Designing a nanobody against a Halanaerobiaceae ferredoxin

The target is a ferredoxin from Halanaerobiaceae, a member of a family of iron-sulfur electron carriers.

Target sequence: MCKKRLKLVFGPEIVGKPVTYNLIKKYDVIINVFQARVLPDEEGHMVLDIRGKNEESIKKSIKYLQSEGVMVDFLEKSISYNQDRCINCGACTGVCRSGALLMDQESWELIVDQDKCLLCEMCLSACSMKALSLELG

Starting nanobody: QVQLVESGGGLVQPGGSLRLSCAASGFTLSDASMNWYRQVPGQGLEWVTSIYIGWDDFYADSVKGRFTVSRDNPKSTVSLQMNSLKPEDTGVYYCMANRFTKGIRYHWGQGTQVTVSS

Here is the predicted structure of the unmutated complex.
Amino acid sequence: MCKKRLKLVFGPEIVGKPVTYNLIKKYDVIINVFQARVLPDEEGHMVLDIRGKNEESIKKSIKYLQSEGVMVDFLEKSISYNQDRCINCGACTGVCRSGALLMDQESWELIVDQDKCLLCEMCLSACSMKALSLELG
Amino acid sequence: QVQLVESGGGLVQPGGSLRLSCAASGFTLSDASMNWYRQVPGQGLEWVTSIYIGWDDFYADSVKGRFTVSRDNPKSTVSLQMNSLKPEDTGVYYCMANRFTKGIRYHWGQGTQVTVSS
């Protein structure tokens, strides 16, 4: 099983097309959407995980998206963490439902698990020091 | 300011070769995914190839096996080697950068004309 987190950008002409349905149907992939920002007459933006049985199924999925006019890029990190600004207060861990943000039980320093982040953005509001931001902006 | 400048286009006979170059400035090339698109006469903008950070290069079916994309990060250039050119490859070729920054940012060059004709 292979997983990649993708950032997609597409024009309004793509919004009405069933591209996610076709991906699942053609390539037997599992899709989990974390963010979608789709407004009339504007570029659509989407962040999702795609899982397939191997890297080839994911590569075919990306090629399909590109062929349909969807701009595709990879998202290696979901959350940007500036340790220098962090005071290790733990407020962000209290709002992080996925467990991506935890306090180390021994050092009491913040641990960031990028794979668990669901991009809900609740931690951004919780951090008064602005030590956390999205890689997307 | 970000700039992308394409060069290397021209007139070539069917079966010939051309090498396009995209000079990038105003950002670190290794921090961006780089793409080639083309505007084919009578058709919309068509994706040609992409080169991603730390992963395989991708090609449209119509060019796979004939085109090769590469990047030279120290020289801040991306190249597109086009072999076995066909009349249907005629178009304006654009280089596009997708930089990973706050928000979604992509930048386009002004394009270079490729004409494949006898």

The site spans a helix bearing the target's Glu55, Lys59, Ile62, Lys63 and Gln66, strands bearing Lys7, Val9 and Met71 to Leu75, and nearby loops. Numbering is sequential along each chain, rather than by an antibody scheme. All structures and binding outcomes here are computed, not measured.

1. The first mutant combines W55Y in CDR2 with K102Y in CDR3. Trp55 packs against the target's Lys4, Ile58, Lys59, Ile62 and Phe74, while Lys102 only grazes the target's tail. The pair is predicted to improve binding and is kept. Tyr55 gives up Ile58 and Ile62 but hydrogen-bonds to the target's Glu55, and Tyr102 rests on Leu136. An aromatic ring with a polar tip plausibly suits the mixed surface around Tyr55, though either change could be responsible.

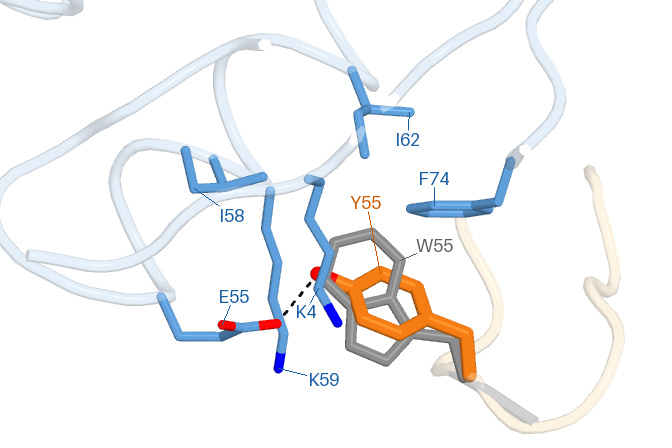
W55Y near the target's Glu55, Lys59 and Phe74, with the old side chain gray, the new one orange and target residues blue. The close-ups each come from a single predicted structure, whose polar contacts are dashed; the text follows the consensus of the predictions, so the two can differ.

2. Next come D31R in CDR1, G54S in CDR2 and F100L in CDR3. Only Phe100 has steady contacts, covering the target's Lys7, Val9 and Met71 to Asp73. The mutant ranks far worse and is dropped. The model cannot place it reliably, so no contacts reveal which change matters.

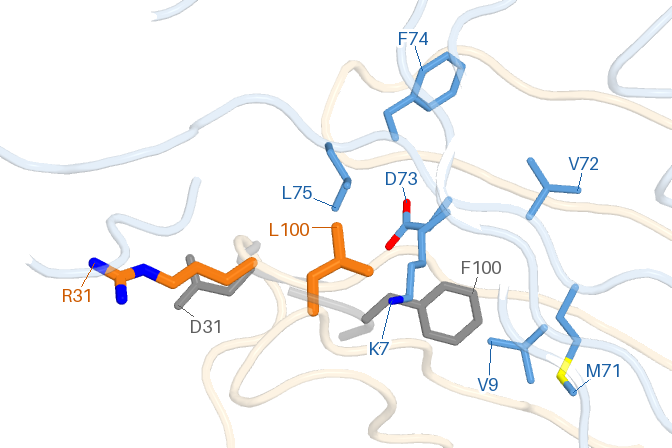
F100L and D31R, laid onto the earlier pose, with the target's Lys7, Val9 and Met71 to Leu75.

3. This mutant carries Y52W, T101I and Y106A. In CDR2, Tyr52 hydrogen-bonds to the target's Gln66 and Val72 backbone and packs against Phe74. In CDR3, Thr101 brushes Leu75 and Leu136, while Tyr106 bonds to Glu43 and lies against Met71. Predicted affinity falls steeply. The pose is uncertain, but losing both tyrosines' polar contacts is a plausible cause.

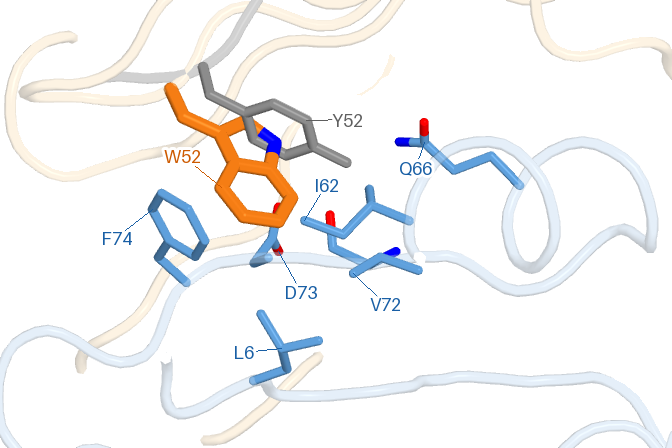
Y52W near the target's Ile62, Gln66, Val72 and Phe74.

4. S50D, Y55D and F58P all lie in CDR2. Ser50 hydrogen-bonds to the target's Gln66, Tyr55 bonds to Glu55, and Phe58 packs along Lys59, Ile62 and Lys63. The set is predicted to be severely damaging. No dependable pose emerges; Asp55 might repel the target's Glu55, and proline could distort the binder's backbone.

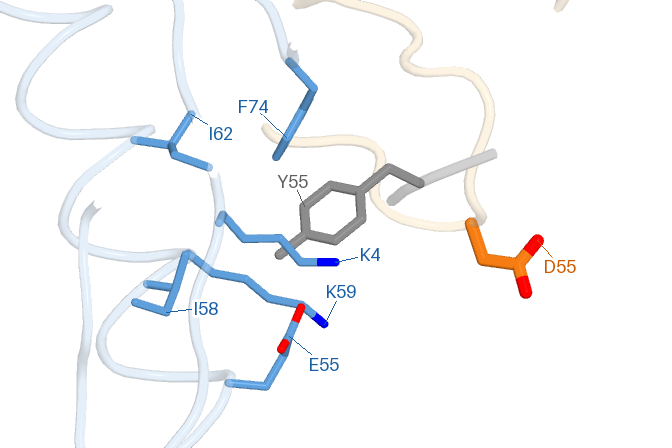
Y55D, laid onto the earlier pose, near the target's Lys4, Glu55 and Lys59.

5. Y102F and I104T alter CDR3, where Tyr102 rests on the target's Leu136 and Ile104 on Lys7, Val9 and His45. The mutant scores below the best design so far. Both new side chains barely reach the target. Threonine is smaller and more polar than isoleucine, so it probably covers the strands less well.

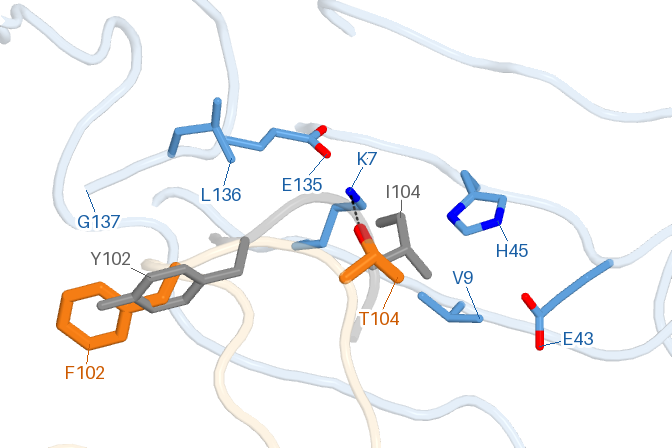
Y102F and I104T with the target's Lys7, Val9, His45 and Leu136.

6. Here the changes are Y52F, D56Q and Y106K. The binder's Tyr52 and Tyr106 hydrogen-bond to Gln66 and Glu43 respectively, and Asp56 in CDR2 forms a salt bridge with Lys59. Together they are predicted to impair binding greatly. The binder's placement is unresolved, but losing both hydroxyls and the charge facing Lys59 could explain the result.

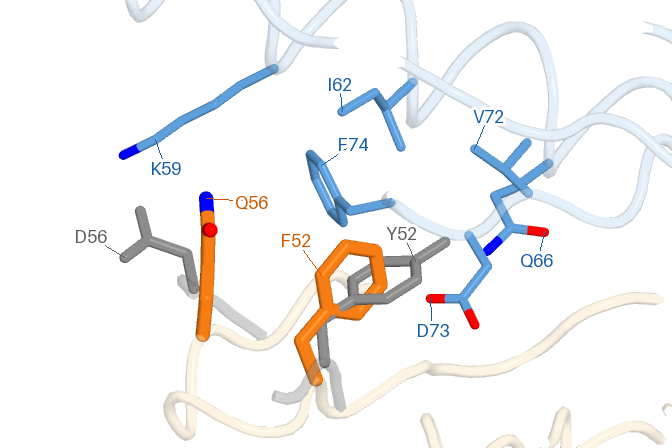
Y52F and D56Q, laid onto the earlier pose, near the target's Lys59, Gln66 and Val72.

7. Y52L and Y102I replace the tyrosine beside the target's Gln66, Val72 and Phe74 and the one on Leu136. This mutant ranks much worse. It has no trustworthy pose, though leucine's inability to make Tyr52's side-chain hydrogen bonds may contribute.

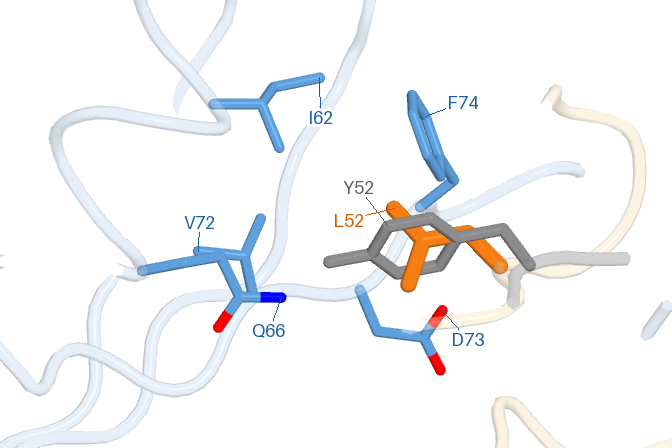
Y52L, laid onto the earlier pose, near the target's Gln66, Val72 and Phe74.

8. Y102D and Y106F change the residues contacting the target's Leu136 and its Glu43 and Met71, respectively. Predicted affinity falls, and the design from mutant 1 stands. Asp102 hardly meets Leu136, a poor partner for a charge. Phe106 packs on Val9 and Met71 but cannot bond to Glu43, and a new backbone bond from the binder's Gly103 to Lys7 apparently does not compensate.

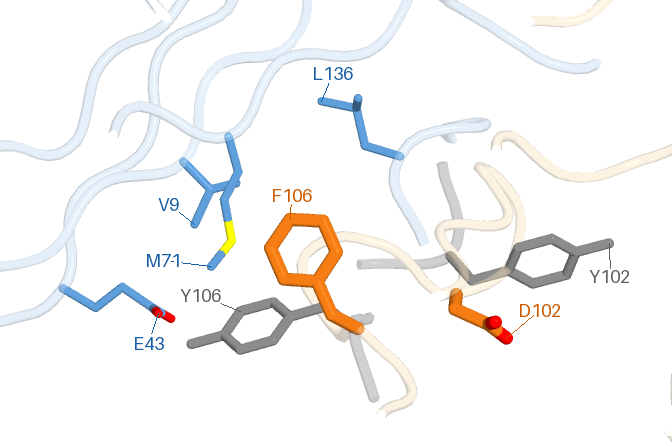
Y106F and Y102D with the target's Val9, Glu43, Met71 and Leu136.

9. This mutant joins F58L, F100L and T101R. Phe58 lies along the target's helix, Phe100 covers the strands around Val9 and Met71, and Thr101 skims Leu75 and Leu136. The combination is predicted to be advantageous and becomes the best design so far. Leu58 keeps the helix contacts, Arg101 packs on Leu136, and Leu100 adds backbone hydrogen bonds to Lys7 and Asp73, although Tyr52 loses its bond to Val72. The smaller leucine may let CDR3 settle closer, but no change is tested alone.

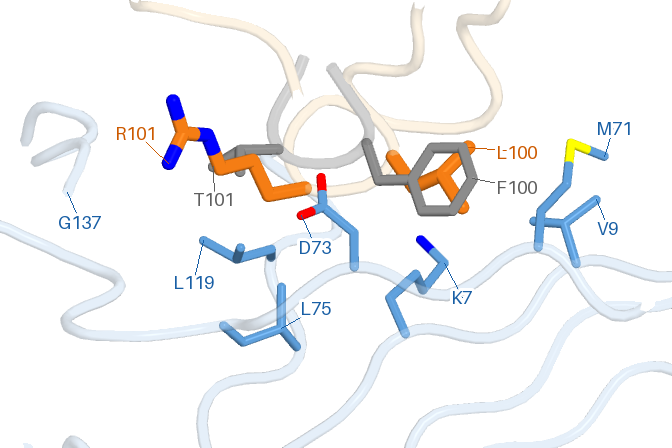
F100L and T101R with the target's Lys7, Val9, Met71 and Asp73.

10. R101K and Y106F follow, replacing the arginine on the target's Leu136 and the tyrosine bonded to Glu43. The mutant ranks worse and is set aside. Lys101 finds no steady partner, and Leu100 loses its backbone bond to Lys7. Phe106 again gives up Glu43, as in mutant 8, suggesting that the tyrosine hydroxyl matters.

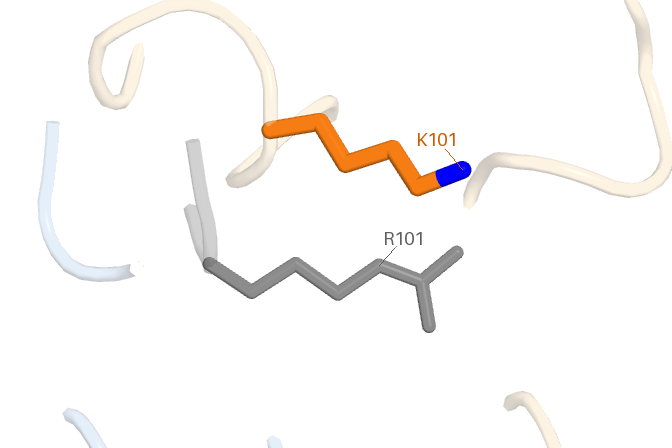
R101K, with the old binder laid onto the new pose and no target residue near enough to draw.

11. The changes are Y52R, L58S and N98T. Tyr52 now packs on the target's Ile62 and Phe74 and bonds to Gln66, Leu58 lies along the helix, and Asn98 in CDR3 lightly touches Val72 and Asp73. The mutant scores far below the best design so far. Its pose is unreliable; arginine and serine probably make poor partners for the hydrophobic Ile62.

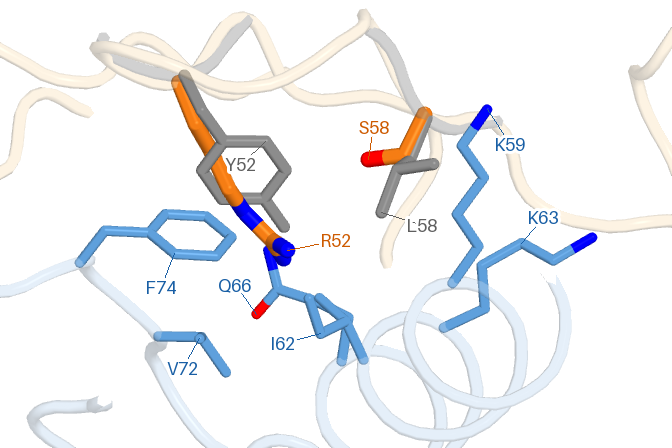
Y52R and L58S, laid onto the earlier pose, near the target's Lys59, Ile62 and Gln66.

12. S33R, N98P and Y102T are made together. Ser33 in CDR1 hydrogen-bonds to the target's Asp73, Asn98 sits lightly beside it, and Tyr102 contacts Leu136. Predicted affinity drops sharply. The model finds no convincing arrangement. Arginine may be too long here despite its complementary charge, or proline may reshape CDR3.

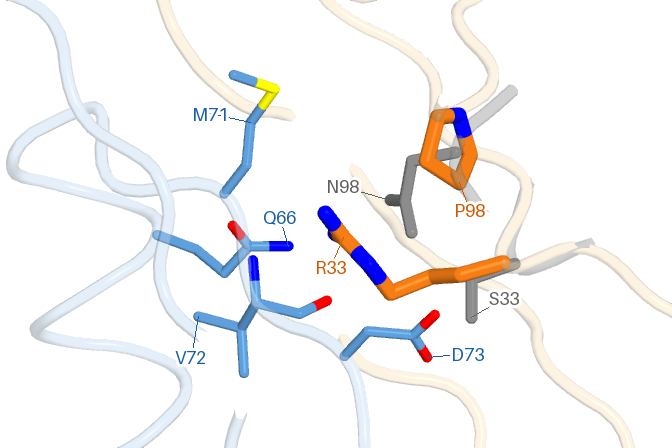
S33R and N98P, laid onto the earlier pose, near the target's Val72 and Asp73.

13. L58F restores the original residue against the target's Lys59, Ile62 and Lys63, while Y106H replaces the tyrosine on Glu43 and Met71. The pair is predicted to impair binding severely. Phe58 keeps the same partners, but the binder's Tyr52 and Tyr55 lose Ile62, and His106 retains only Met71. Since earlier best designs contained Phe58, the lost Glu43 bond is the likelier culprit.

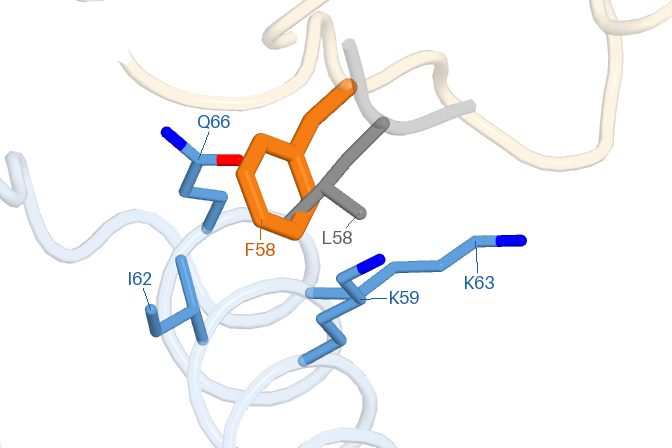
L58F against the target's Lys59, Ile62 and Lys63.

14. This mutant carries S33N, R101A and I104V. Ser33 bonds to the target's Asp73, Arg101 packs on Leu136, and Ile104 covers Val9 and His45. It ranks far worse. Asn33 preserves the Asp73 bond, but Ala101 makes no lasting contact, and Val104 trades its partners for Lys7 and a backbone bond to Leu136. Leu100 also loses Lys7, so the shorter side chains may unsettle CDR3.

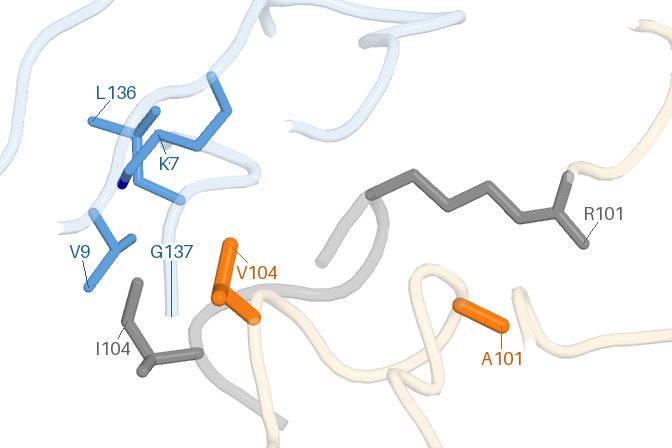
R101A and I104V, with the old binder laid onto the new pose, and the target's Lys7, Val9 and Leu136.

15. D31R, A32F and S33N all fall in CDR1. Asp31 and Ala32 have no steady contacts, and Ser33 bonds to the target's Asp73. Predicted affinity rises, and the changes are kept. Arg31 and Phe32 still lack steady partners, and Asn33 keeps the bond. In CDR3, however, Arg101 gains a salt bridge and a backbone bond to Asp73, so CDR1 may help indirectly by positioning that loop. With both D31R and F100L now accommodated, G54S becomes the main suspect in mutant 2.

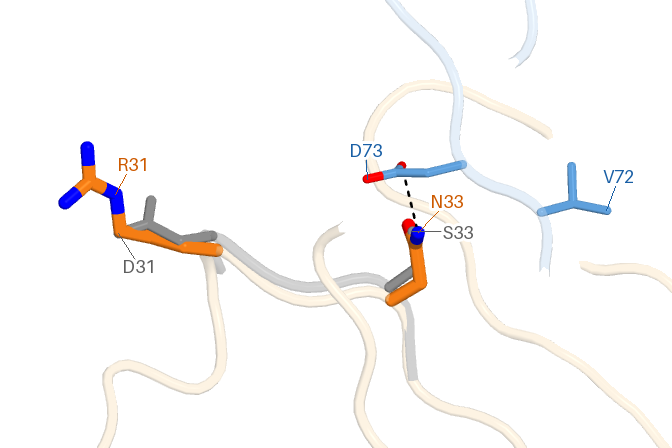
S33N and D31R with the target's Val72 and Asp73.

Mutant 15 is the best overall, ranking far better than the start, with a confidently predicted interface. It carries D31R, A32F, S33N, W55Y, F58L, F100L, T101R and K102Y.

Final nanobody: QVQLVESGGGLVQPGGSLRLSCAASGFTLSRFNMNWYRQVPGQGLEWVTSIYIGYDDLYADSVKGRFTVSRDNPKSTVSLQMNSLKPEDTGVYYCMANRLRYGIRYHWGQGTQVTVSS

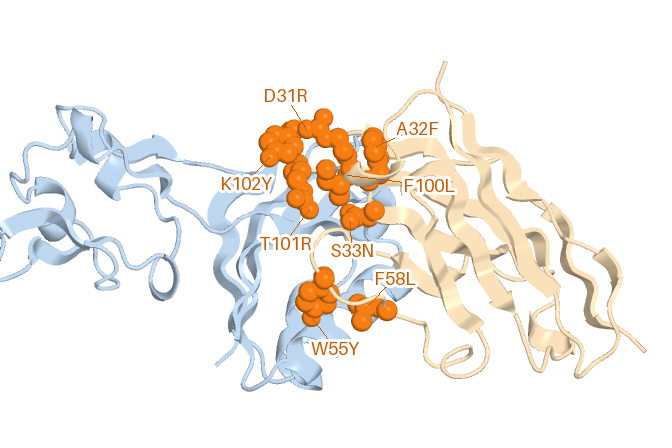
The final complex, with the target pale blue, the binder pale orange and side chains that differ from the start as orange spheres.

Along the target's helix, the predictions favor binder tyrosines at 52 and 55 and a hydrophobic residue at 58, all packing around Ile62, with Tyr55 also bonding to Glu55. The binder's Asp56 and Asp61 pair with Lys59 and Lys63, while Ser50 and the framework's Trp47 meet Gln66.

On the strands, they favor hydrophobic Leu100 and Ile104 over the target's Val9, a small hydrogen-bonding residue at 33 and arginine at 101 for Asp73, and Tyr106 spanning Met71 and Glu43. Tyr102 reaches the target's tail.

The predictions argue against replacing the binder's Tyr52 or Tyr106, shortening Arg101 or Ile104, or putting acids at 50, 55 or 102 or prolines at 58 or 98. Because every mutant combines changes, these preferences remain inferences, best supported for the repeatedly tested Tyr52 and Tyr106.